# Fitting a minibinder to the helices of a DUF4404 protein

A surface that mixes greasy and charged side chains asks a binder to do two jobs at once: cover exposed hydrocarbon, and accommodate charges that would otherwise be content in water. The target here, a DUF4404 family protein from a Myxococcales bacterium, offered such a surface, with helices bearing leucines and valines alongside aspartates and glutamates.

Target sequence: MPKDTLREALAALHTELGSAETLDDESRKLLADTLMEIAEALDQGAEAVEDSDDSLGDRFRAAVDRFEGDHPDLMSAVARVAEALGAAGI

The starting minibinder, 93 residues long: SSIEEAHRVIAREIERTDPEGAETFRQVFAILMRIYRARLRGVNRRVLSRAERRRLRSLVERLSAKMLIPMLYLLMEMVRTLRRVRRARRRRQ

Every structure and every effect on binding described here was computed, and none was measured. A script chose the swaps and applied them to the baseline, the best design so far. Swaps were carried forward only when a candidate improved on that baseline.

## Along the binder's third and fourth helices

The first candidate, L68A+R90P, was predicted to weaken binding severely. Binder L68 had rested against target R28, L31 and A32, whereas alanine reached only target L23 in a shifted pose. Proline at 90 gave up a salt bridge to target E50, and its ring also suits helices poorly. Either swap could have been responsible.

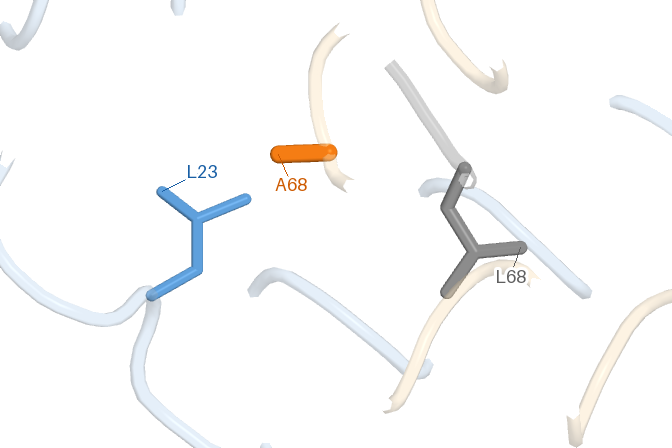
L68A near target L23, with the old binder laid onto the new pose; in the close-ups, old side chains are gray, new ones orange and target residues blue. Here and below, any dashes link polar atoms that lie close in one sampled model; the text goes by what most predictions agree on, which may be fewer bonds.

L82V was predicted to be tolerated. The binder's leucine had packed against target L42, while the shorter valine only grazed L42 and A46. Close packing here appeared dispensable.

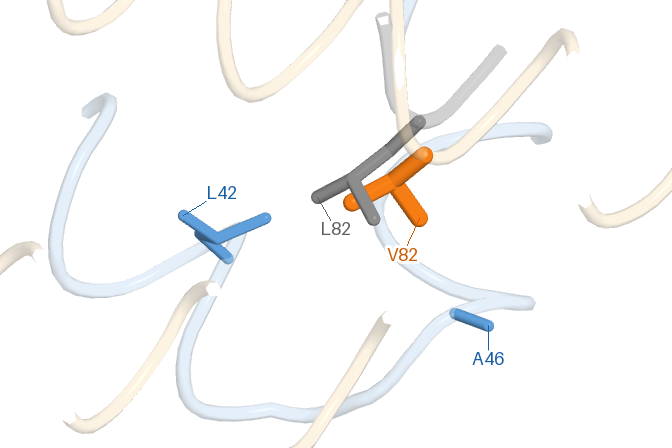
L82V beside target L42 and A46.

L56G left predicted binding essentially unchanged. Removing this binder side chain ended its contact with target M36, but binder R57 and V60 also covered that methionine, which may have cushioned the loss.

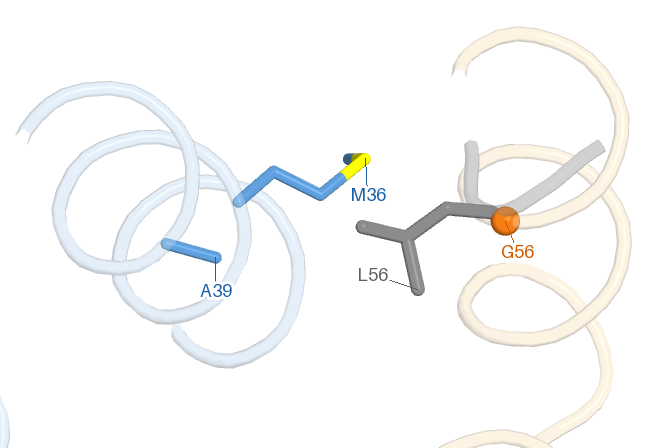
L56G beside target M36 and A39.

## The target's hydrophobic face

For L32S+Y73S, the prediction was again neutral. Binder L32 had merely brushed target A39, and serine made no lasting contact. Binder Y73 had spread across target F60, M75, V78, A79 and A82, whereas serine only skimmed F60, V81 and L85. Despite its broad footprint, the aromatic ring seemed to offer little net benefit.

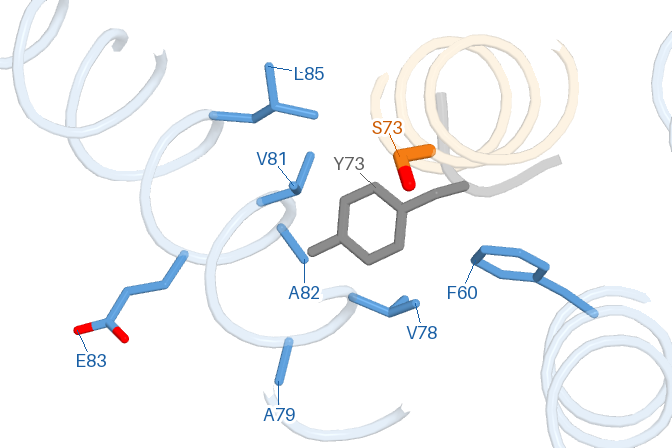
Y73S among target F60, V78, A79, V81, A82 and L85.

S64E+L72E was predicted to be highly damaging, and the complex could no longer be modelled with confidence. Binder S64 had lightly touched target R28, while binder L72 had nestled among target L31, T34, L35 and F60. Burying a carboxylate in that mostly nonpolar pocket would cost it its water, a plausible explanation, although the two swaps were not separated.

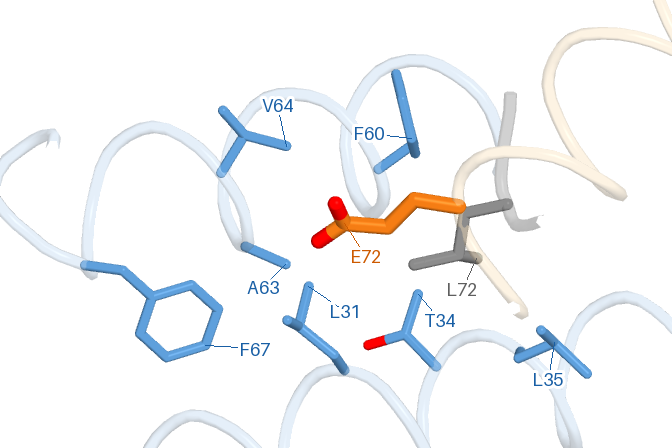
L72E near target L31, T34, L35 and F60, with the variant laid onto the earlier design's pose.

K66R+I69L was predicted to be tolerated. Binder K66 had hydrogen-bonded to target S19 and the backbone of L17; arginine bonded to target H14 instead and still leaned on L17. At binder position 69, leucine traded target L31 and M75 for V78. Both swaps preserved their chemical character, which may have let them find substitute partners.

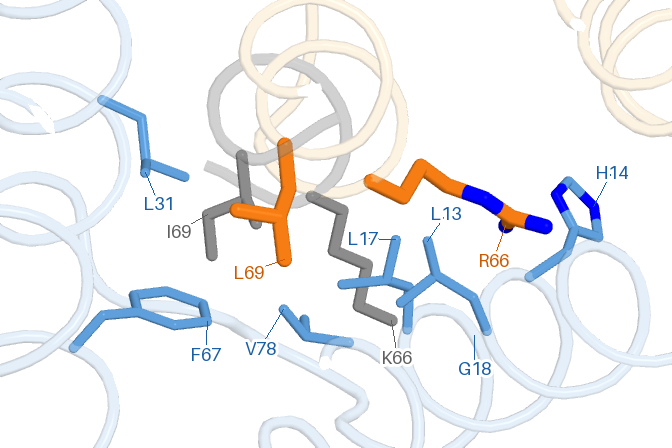
K66R+I69L near target H14, L17, L31 and V78.

## The loop facing target D43

R46E had no appreciable effect on predicted binding. The binder lost salt bridges to target E40 and D43 and placed a negative charge beside D43. Binder R53 picked up a salt bridge to that aspartate, perhaps compensating.

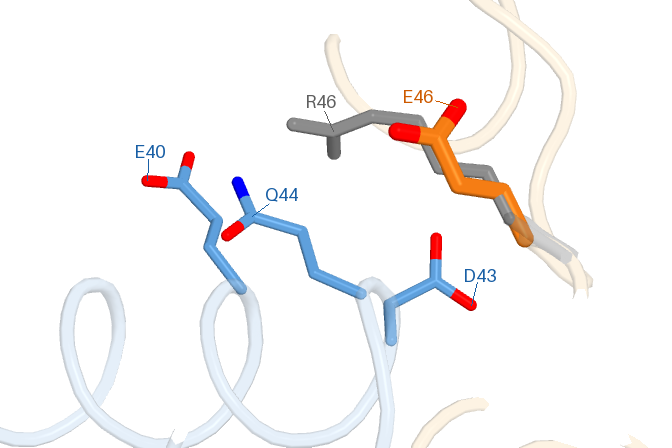
R46E facing target E40, D43 and Q44.

R46I, too, was predicted to be tolerated. Isoleucine made neither salt bridge and scarcely reached target D43. The binder's grip here probably relied more on R39 and on the backbone hydrogen bonds from V47 and L48 to D43. The starting design remained the baseline.

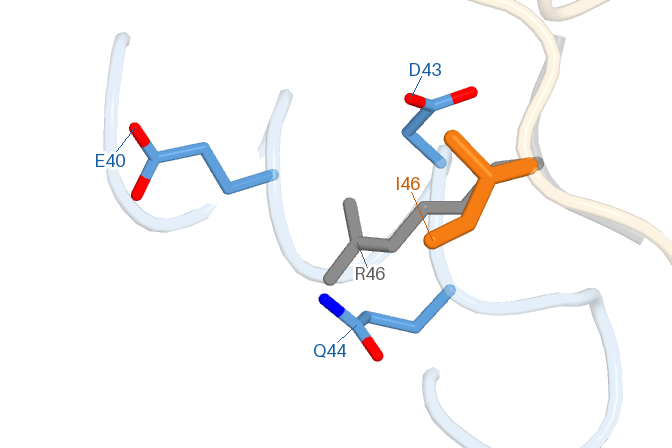
R46I facing target E40, D43 and Q44.

## The target's C-terminal end and acidic middle

Y73I+E77H was predicted to strengthen binding and became the baseline. Isoleucine at binder position 73 kept target F60 and V78, let go of M75, A79 and A82, and added V81. Binder E77 had lacked a steady partner, but histidine lay against target L85 and I90. A compact hydrocarbon may have fitted the patch better than tyrosine, or histidine may have added useful coverage; this candidate alone could not say.

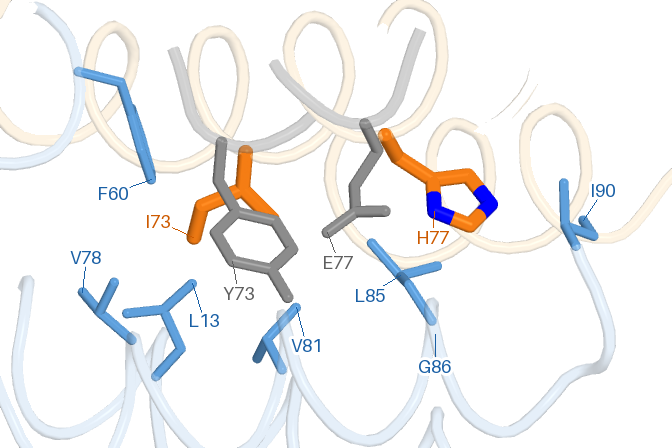
Y73I+E77H among target F60, V78, V81, L85 and I90.

S2A+R83K was predicted to be advantageous, and both swaps were carried forward. Binder S2 had only brushed the target's tail, whereas alanine packed against target A88 and made a backbone hydrogen bond with I90. At binder position 83, arginine had engaged target V49 and D54; lysine lay against E50 and formed a salt bridge with D53. The positive charge still suited this acidic stretch, but the gain could have come from either site.

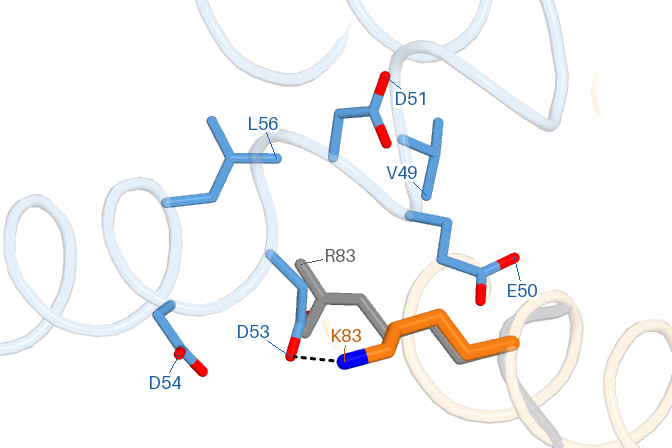
R83K near target V49, E50, D53 and D54.

N44Q was predicted to make little difference. This binder loop residue only grazed target Q44 with either amide. The hydrogen bonds from binder S1 and A2 to target I90 disappeared without evident cost, suggesting that they were not essential.

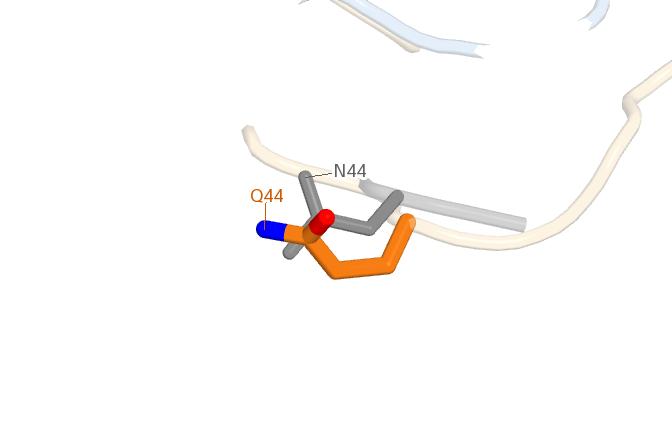
N44Q, with no target residue close enough to be drawn.

H77E, restoring the binder's original glutamate, was predicted to be tolerated. Like histidine, it packed against target L85. This pointed to Y73I as the likelier source of the earlier gain, although the baseline had changed in between. H77 stayed.

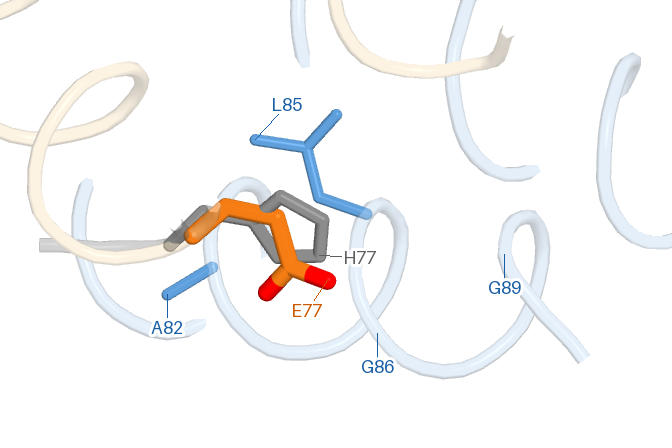
H77E beside target A82, L85 and G86.

## Across the face of the fourth helix

K66L+V85I was predicted to weaken binding. Leucine at binder position 66 touched target H14 and L17 but could not replace lysine's hydrogen bond to the L17 backbone. Binder position 85 had no steady contact before or after. Since arginine had been accepted at 66, that site may prefer a long hydrogen-bond donor, though V85I could have contributed.

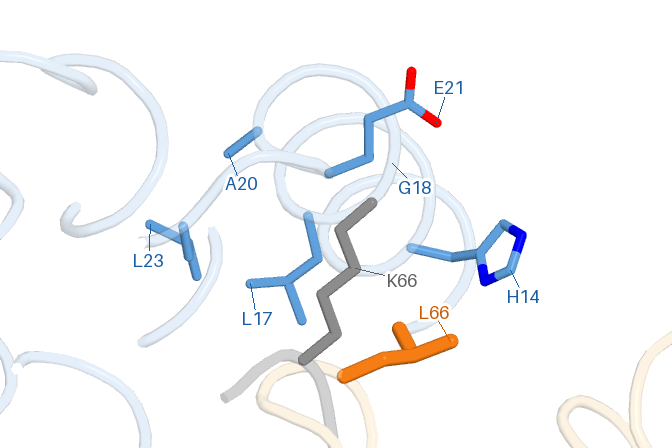
K66L near target H14, L17, G18 and A20.

With L72F, predicted binding weakened sharply. The ring kept target T34, L35 and F60 and exchanged L31 for I38, while binder L75 lost its contact with target A39. Phenylalanine was amply hydrophobic, so the likely problem was a bulky, rigid side chain in a tight pocket.

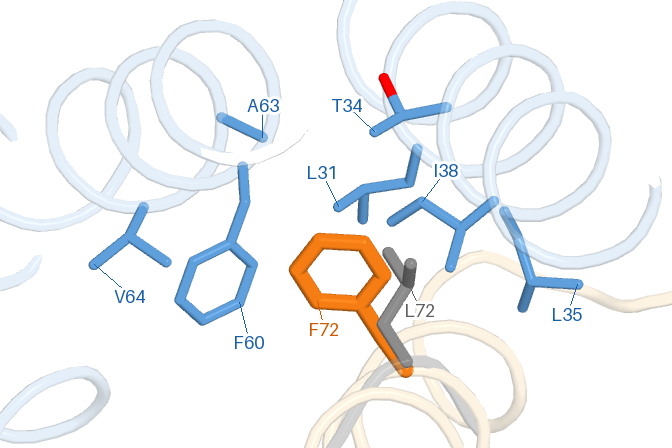
L72F among target L31, T34, L35, I38 and F60.

H77R+K83R was predicted to be damaging. Binder R77 left target L85, touching I90 and hydrogen-bonding to the backbone of A82. Binder R83 kept the salt bridge to target D53 and bonded to its backbone, but lost the packing against E50. Elsewhere, the salt bridge from binder E5 to target R7 vanished. These mixed changes did not clearly explain the decline or single out either swap.

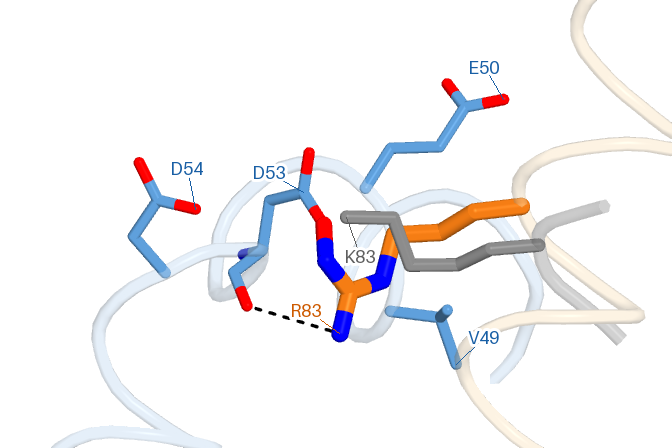
K83R near target V49, E50, D53 and D54.

## The first helix and the central pocket

E13Q was predicted to strengthen binding, making it the new baseline. Glutamate and glutamine at this binder position both packed against target H14, so the contacts did not explain the gain. Removing a negative charge may have helped against a target that is acidic overall.

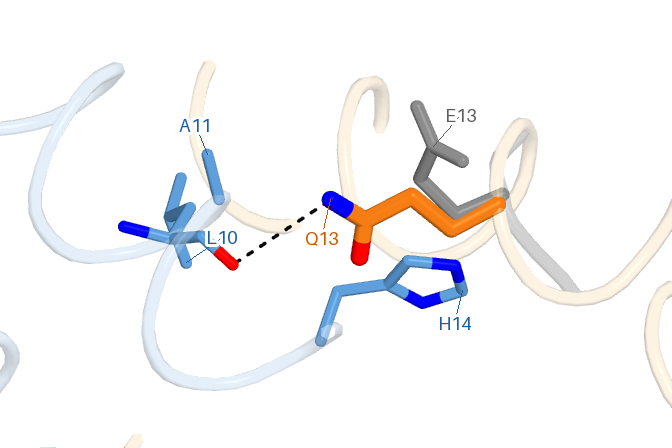
E13Q beside target L10, A11 and H14.

L72N was predicted to be tolerated. The binder's asparagine still touched target L35 and F60, and it hydrogen-bonded to the backbone of L31 and L35. Neutral and branched much like leucine, it may have offset the cost of burial with those bonds. Alongside the glutamate and phenylalanine candidates, this suggested that size and charge mattered more here than hydrophobicity alone.

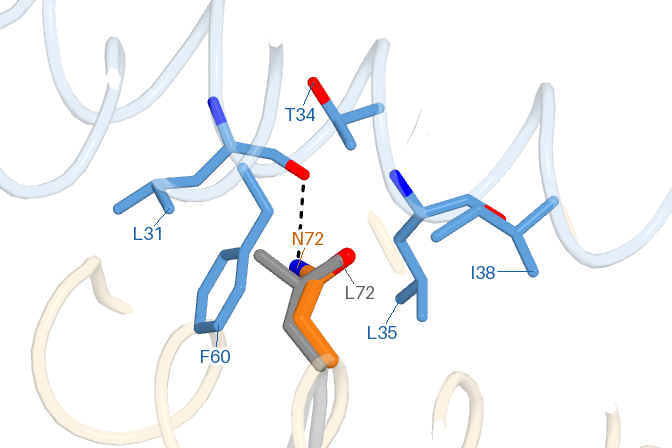
L72N among target L31, T34, L35, I38 and F60.

Predicted binding held steady with V9I. The larger binder side chain kept target L10 and also reached R7, but the extra contact brought no clear benefit, and valine stayed.

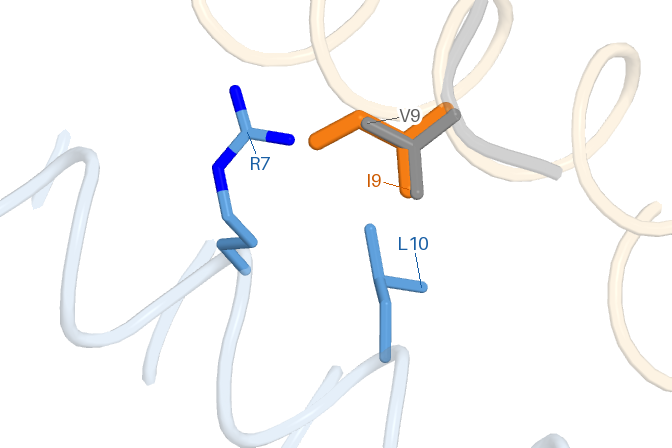
V9I beside target R7 and L10.

## What this target wants

The best design combined S2A, E13Q, Y73I, E77H and R83K. It was predicted to bind far more strongly than the start, with a confidently modelled interface.

Its sequence: SAIEEAHRVIARQIERTDPEGAETFRQVFAILMRIYRARLRGVNRRVLSRAERRRLRSLVERLSAKMLIPMLILLMHMVRTLKRVRRARRRRQ

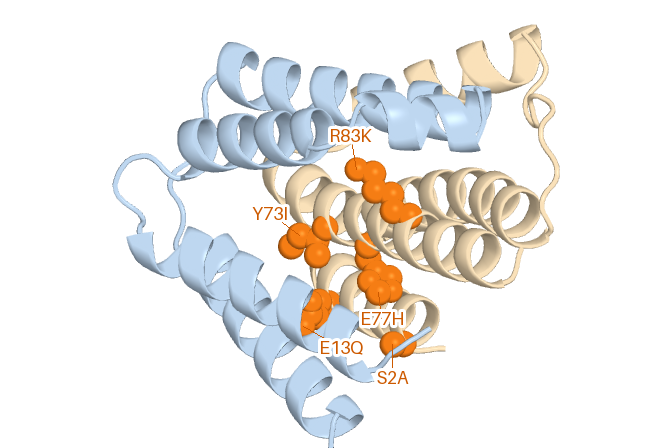
The final complex, with the target pale blue, the binder pale orange and the side chains that differ from the start as orange spheres.

The predictions favored a fourth helix that laid moderately sized aliphatic side chains against the target's hydrophobic face. Binder L68, I69, L72, I73, L75 and M76 together covered target L31, L35, I38, F60, V78 and V81, although I69 was never changed alone and L75 and M76 went untested. Position 72 called for a compact, neutral residue, either leucine or asparagine. At 73, isoleucine appeared preferable to tyrosine.

Around that core, the predictions favored glutamine over glutamate at binder position 13. With less certainty, they favored a hydrogen-bond donor at 66 near target L17 and lysine at 83 near target D53. Binder R39 and the backbone of V47 and L48 held target D43, while binder R86 and R90 paired with target E50. Binder positions 9, 44, 46, 56 and 82 accepted the swaps tried.

The clearest thing to avoid was phenylalanine at binder position 72. Glutamate there, alanine at 68, proline at 90, leucine at 66 and arginines at 77 and 83 also deserved caution, though each was predicted to weaken binding only as part of a pair.